Scientist: Which surface of the target, a Chloroflexota thioredoxin, does this minibinder cover?

The target sequence is MSEVNYVTKDKFKEDVLEAGTPILIDFTADWCGPCKMMAPVLAELAKEWEGKIKILKLDVDENKEIAARYGVMSIPTLMLFVNGEVAERLTGYKPKKKLIKKFREYIN

The starting binder is SREERFFRRLRRVLAEPLGNSPKEVRFRLDMFRIMVREGQMTLRQIKDYIGREVYAYRGGNDDFDIDEALFGDLDDDDR

Predicted starting complex, target first:
Amino acid sequence: MSEVNYVTKDKFKEDVLEAGTPILIDFTADWCGPCKMMAPVLAELAKEWEGKIKILKLDVDENKEIAARYGVMSIPTLMLFVNGEVAERLTGYKPKKKLIKKFREYIN
Amino acid sequence: SREERFFRRLRRVLAEPLGNSPKEVRFRLDMFRIMVREGQMTLRQIKDYIGREVYAYRGGNDDFDIDEALFGDLDDDDR
């Protein structure tokens, strides 16, 4: 059961670009096996990073324009938005330890 | 139709050397087509990106010629 909410096209500006905290977007799709493998890791991190980094999912099949605008060429892709701008990106499955290392400076 | 040929060849590279599933191939082709249409990427930039992915997927083996696969002579492709 996922604890990470989806962002939609209609809410992207409000929930991501205008957010007051860093937003980590998981670009994903139902057919993506590696995305499914990473989902429970992201759910754990969402709890651990509460108040520091908020994690949201974006369905690329329903949001092709947003995915293309941000240059998403494969999934899973993780993208950290800080003050409306992309600060970090990571493509492909990564284990929890690598995700923690990648985003550590944003949780302090 | 150079662009059409490029994407036809790209579809094959995504499927065979990279092992992308049919839905993943369709998604990636859709993304690259949008990005080319909107001026975000050129065909050569796509080739460079995919070439690096193939190289990594093959464990650093440099025996796959991405330039030939995507831009090669039509006579070679007709075999």
């Amino acid at each position: 059961m996922s604890e990470v909410n989806y962002v939609t096209k209609d809410k992207f500006k409000e929930d991501v670009l205008e957010a007051g905290t860093p937003i980590l977007i998981d670009f994903t799709a139902d057919w993506c096996g590696p995305c499914k493998m990473m989902a429970p890791v992201l759910a754990e991190l969402a709890k651990e990073w509460e108040g520091k980094i908020k994690i949201l999912k974006l369905d690329v099949d329903e949001n092709k324009e947003i995915a293309a605008r941000y240059g998403v060429m494969s999934i899973p892709t993780l993208m950290l938005f800080v003050n409306g701008e992309v600060a970090e990106r990571l493509t492909g499955y990564k284990p929890k330890k690598k995700l923690i290392k990648k985003f550590r400076e944003y949780i302090n | 139709s150079r662009e059409e040929r490029f994407f036809r060849r790209l579809r094959r590279v995504l499927a065979e050397p990279l092992g992308n599933s049919p839905k993943e191939v369709r998604f990636r082709l859709d993304m690259f087509r949008i990005m080319v249409r909107e001026g975000q990427m050129t065909l050569r930039q796509i080739k460079d990106y995919i070439g690096r992915e193939v190289y990594a997927y093959r464990g650093g083996n440099d025996d796959f010629d991405i330039d030939e696969a995507l831009f090669g002579d039509l006579d070679d492709d007709d075999r």

Colleague: Mainly through its second helix, it covers the target's exposed Trp31 and Val60, a helical stretch from Lys64 to Arg69, and the loop from Gly71 to Ile75. Everything said here about structure and binding is computed, not measured.

Scientist: What happens with binder edits Lys23 to Leu, Phe32 to Ala and Gln40 to Glu?

Colleague: The candidate is predicted to bind worse. On helix 2, Leu23 keeps lysine's contact with target Trp31, but Ala32 hardly reaches target Met73, which phenylalanine packed against. Loop residue 40 loses its hydrogen bond to the target's Ala68 backbone. Either loss could matter.

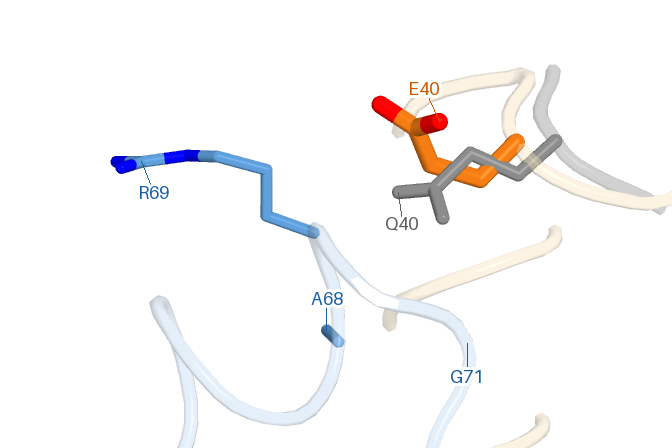
Gln40 to Glu beside target Ala68 and Arg69, with the old side chain gray, the new orange and the target blue. Only one of the repeated predictions is pictured each time, with dashes for its possible hydrogen bonds; the text follows the consensus of the predictions, so the two can differ.

Scientist: And Arg28 to Tyr, Phe32 to Tyr and Tyr49 to Arg?

Colleague: They are predicted to impair binding severely, leaving no reliable pose. All three original residues met target Met73: Arg28 bonded to its backbone, while Phe32 and helix 3's Tyr49 packed against it.

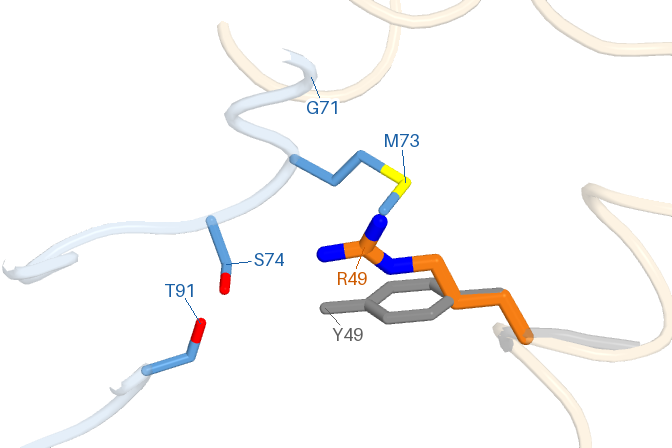
Tyr49 to Arg, laid onto the earlier pose, near target Met73 and Ser74.

Scientist: How about Lys23 to Val, Phe27 to Leu and Met35 to Trp?

Colleague: This candidate underperforms badly in silico and cannot be placed with confidence. Phe27 spanned target Trp31, Val60, Ser74 and Ile75, and Met35 lay against target Ala68, Gly71 and Met73. Leucine may be too small or tryptophan too bulky.

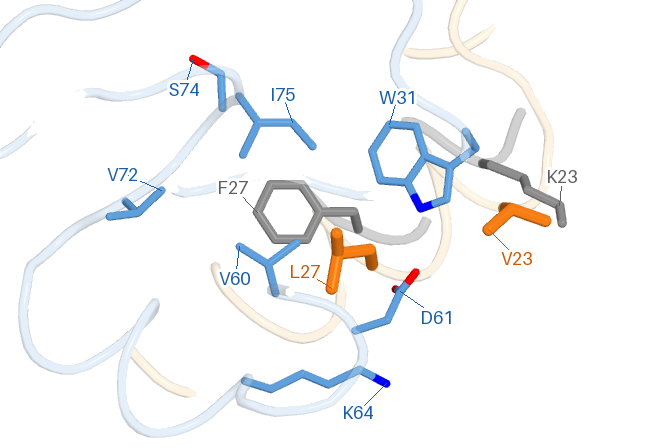
Phe27 to Leu and Lys23 to Val near target Trp31, Val60 and Ile75.

Scientist: What does Glu24 to Arg do?

Colleague: It is predicted to be beneficial, and becomes part of the working design. This helix 2 position still packs against target Trp31, and arginine adds a hydrogen bond to the target's Ile75 backbone, probably because it is long and, unlike glutamate, a donor.

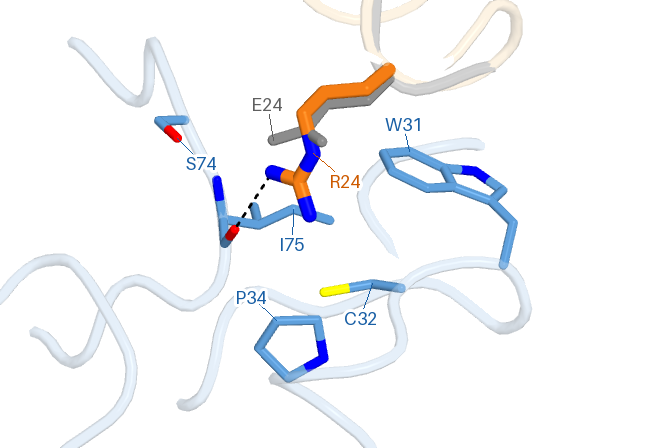
Glu24 to Arg near target Trp31 and Ile75.

Scientist: And Arg28 to Tyr by itself?

Colleague: That is expected to hurt greatly. Tyrosine touches target Met73 but loses the backbone bond. Binder Arg24 also loses its bond, and Phe27 leaves target Ser74 and Ile75, despite a new salt bridge from binder Asp30 to target Lys64. Arg28 seems to hold the helix against the target loop.

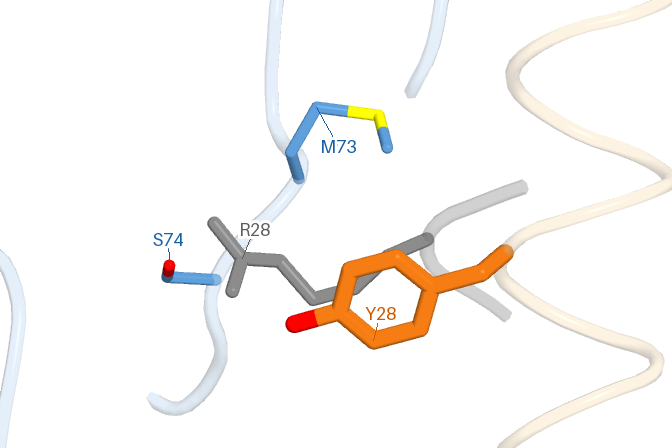
Arg28 to Tyr beside target Met73 and Ser74.

Scientist: What about Arg28 to Trp, Met31 to Gln and Gln40 to Trp?

Colleague: Predicted binding is far worse, with no trustworthy pose. The edits remove Arg28 and Gln40, both bonded to target backbone, and put a polar group where Met31 packed against target Lys64, Ala67 and Ala68. Losing Arg28 might suffice.

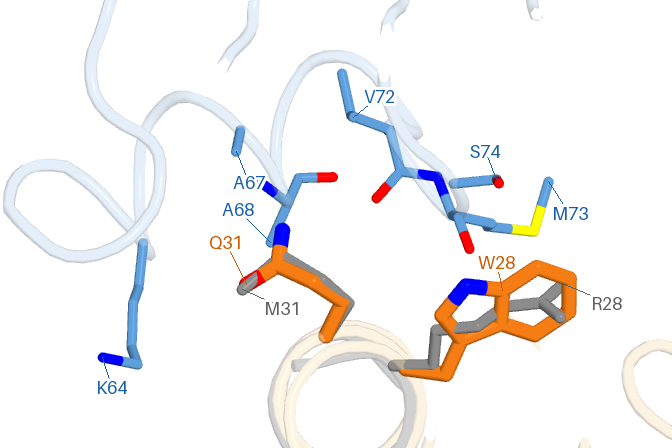
Met31 to Gln and Arg28 to Trp, laid onto the earlier pose, near target Ala67, Ala68 and Met73.

Scientist: How does Arg24 to Trp fare?

Colleague: It is predicted to be deleterious, so Arg24 stays. Tryptophan packs against target Trp31 and Ile75 but makes no bond to the Ile75 backbone, suggesting that this bond is worth more than added nonpolar surface.

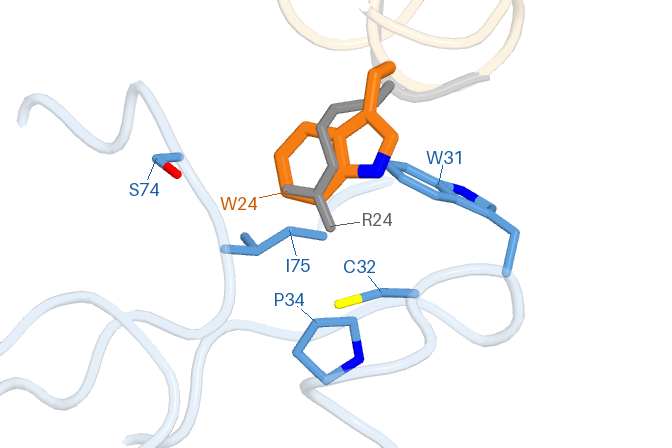
Arg24 to Trp near target Trp31 and Ile75.

Scientist: And Lys23 to Val, Phe27 to Tyr and Arg37 to Leu?

Colleague: The set is predicted to be about neutral and is not kept. Val23 still meets target Trp31, and position 37 makes no lasting contact either way. Tyr27 trades target Ser74 and Ile75 for Met73 and a bond to the Val72 backbone. Salt bridges form with target Asp61 and Lys64, while binder Gln40 and Met41 lose contacts, so gains and losses may cancel.

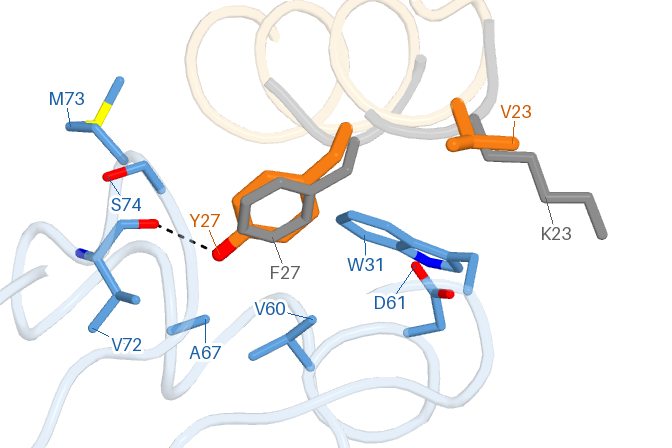
Phe27 to Tyr and Lys23 to Val near target Trp31, Val60 and Val72.

Scientist: What of Phe32 to Ile?

Colleague: It underperforms the working design in silico. Both side chains pack against target Met73, so the contacts don't explain why. Isoleucine's branching near the backbone may suit this helix poorly.

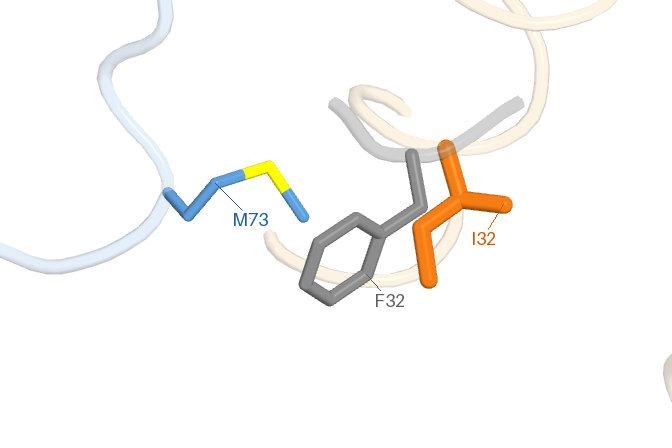
Phe32 to Ile beside target Met73.

Scientist: And Ile34 to Leu?

Colleague: That is predicted to impair binding. Either residue reaches from helix 2 to target Lys64 and Ala68, leaving the cause unclear.

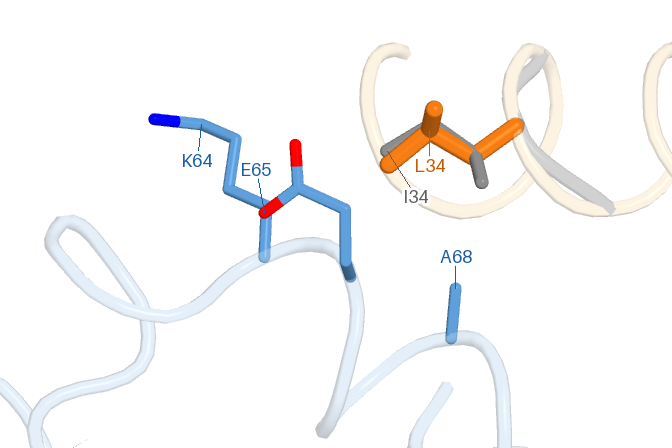
Ile34 to Leu near target Lys64, Glu65 and Ala68.

Scientist: What comes of Phe27 to Trp, Met31 to Val and Gln40 to Lys?

Colleague: The candidate is predicted to bind better and becomes the working design. Trp27 keeps phenylalanine's partners, adds target Lys64, Val72 and Met73, and hydrogen-bonds to the Val60 backbone. The smaller Val31 retains only target Ala68, perhaps making room for the larger ring. Lys40 rests against target Arg69 in place of glutamine's backbone bonds, and binder Asp30 pairs with target Lys64. No single edit can be credited.

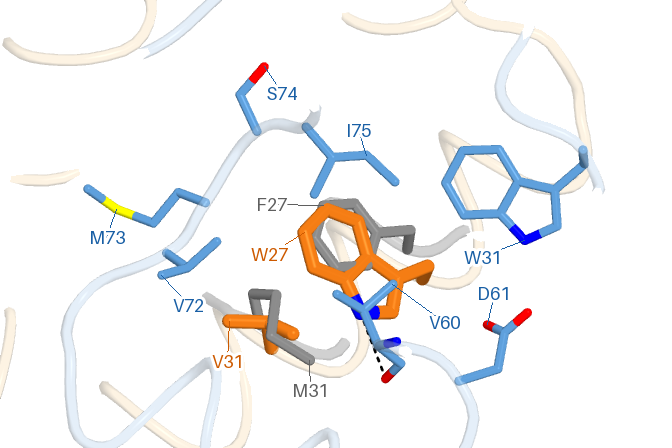
Phe27 to Trp and Met31 to Val near target Trp31, Val60 and Val72.

Scientist: How about Ile34 to Tyr, Met35 to Leu and Glu38 to Arg?

Colleague: They are expected to hurt substantially. Position 34 and binder Trp27 both lose target Lys64. Leu35 keeps methionine's contacts with target Ala68 and Met73, and Arg38, at a previously uninvolved helix 2 position, only grazes target Glu65. Tyrosine may be too large here, though that is untested alone.

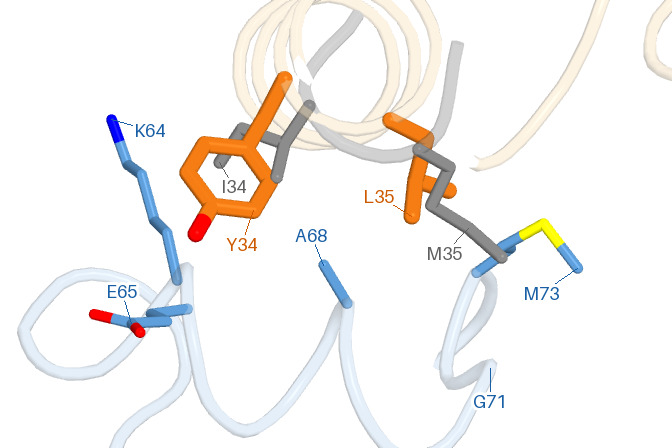
Ile34 to Tyr and Met35 to Leu near target Lys64, Ala68 and Met73.

Scientist: And Pro17 to Thr, Phe32 to Met and Tyr49 to His?

Colleague: Together they are predicted to improve binding, and all join the working design. Position 17, in helix 1, has no steady target contact before or after. Met32 and His49 still pack against target Met73, while binder Val31 gains target Lys64 and Ala67, and binder Met35 regains target Gly71. Slimmer side chains may let the helix settle closer.

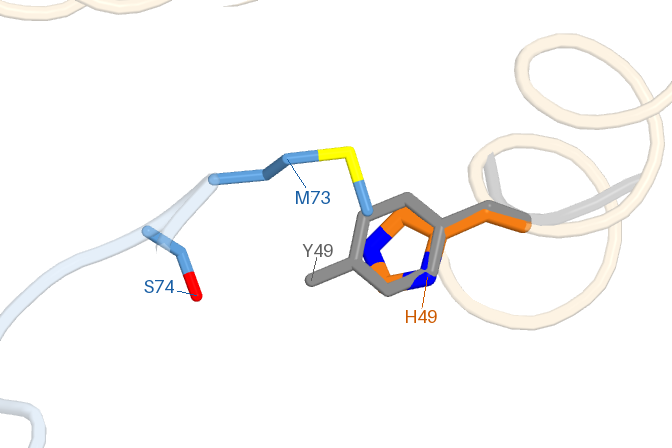
Tyr49 to His near target Met73 and Ser74.

Scientist: What if Lys40 goes back to Gln?

Colleague: The edit is expected to make little difference, so Lys40 stays. Lysine now packs against target Arg69 and bonds to its backbone, whereas glutamine bonds to the backbone of Ala68 and Arg69. Either donor appears to serve.

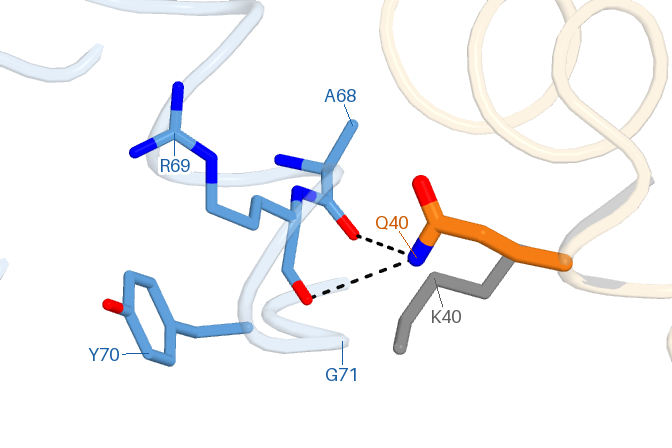
Lys40 to Gln near target Ala68 and Arg69.

Scientist: And Trp27 to Arg, Asp30 to Glu and Met32 to Arg?

Colleague: That candidate is predicted to bind far worse, and its placement is uncertain. Charges replace Trp27's broad packing and Met32's contact with target Met73, probably a poor match for these largely nonpolar spots. Whether Glu30 could keep Asp30's salt bridge to target Lys64 is unknown.

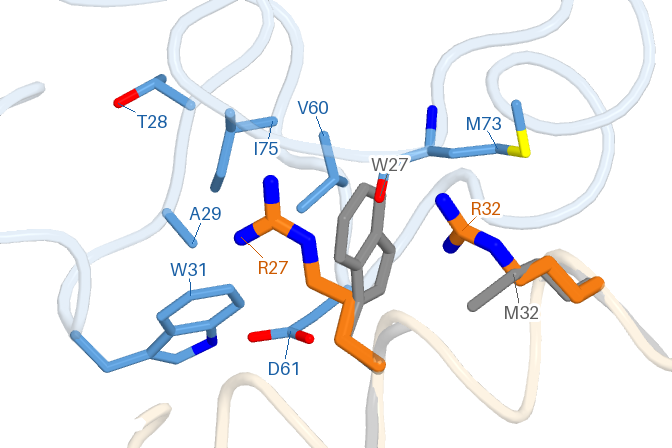
Trp27 to Arg and Met32 to Arg, laid onto the earlier pose, near target Trp31, Val60 and Met73.

Scientist: What does Val31 to Ala do?

Colleague: It is predicted to be deleterious. Valine packs against target Lys64, Ala67 and Ala68, but alanine merely brushes target Ala68 and Val72, probably leaving a gap.

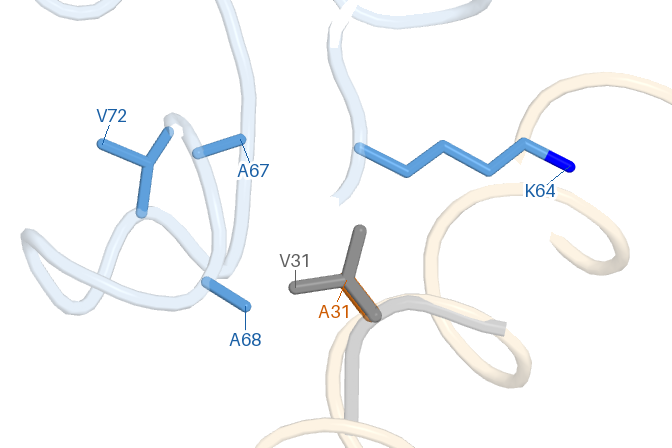
Val31 to Ala near target Lys64, Ala67, Ala68 and Val72.

Scientist: Which design is best overall?

Colleague: The working design with Thr17, Arg24, Trp27, Val31, Met32, Lys40 and His49, which is predicted to bind far better than the start: SREERFFRRLRRVLAETLGNSPKRVRWRLDVMRIMVREGKMTLRQIKDHIGREVYAYRGGNDDFDIDEALFGDLDDDDR

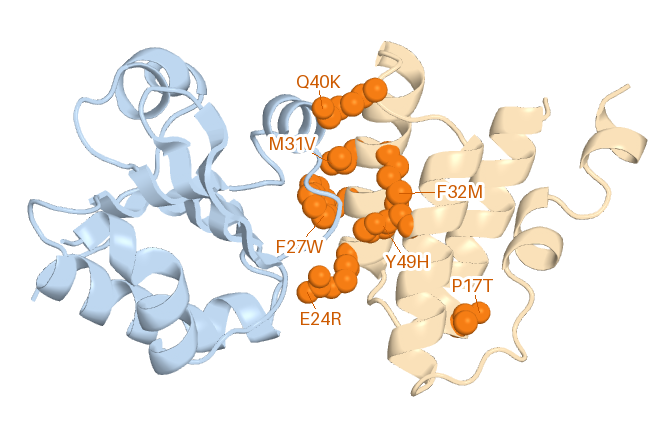
The final complex, with the target pale blue, the binder pale orange and side chains that differ from the start as orange spheres.

Scientist: So what does this target want from a binder?

Colleague: The predictions favor hydrogen-bond donors facing its backbone: binder Arg24 to target Ile75, Arg28 to Met73, and lysine or glutamine at 40 to Arg69. They favor a large aromatic at binder position 27, with tryptophan spanning target Trp31, Val60 and the Val72 to Ile75 loop. Binder Val31 and Ile34 cover the target helix, with Asp30 pairing with target Lys64, and binder Met32, Met35, Met41 and His49 surround target Met73.

They disfavor aromatics in place of binder Arg24 or Arg28, alanine at 31, isoleucine at 32 and leucine at 34. Arginine at 27 or 32 and bulky rings at 34 or 35 also look risky, though these appear only alongside other edits.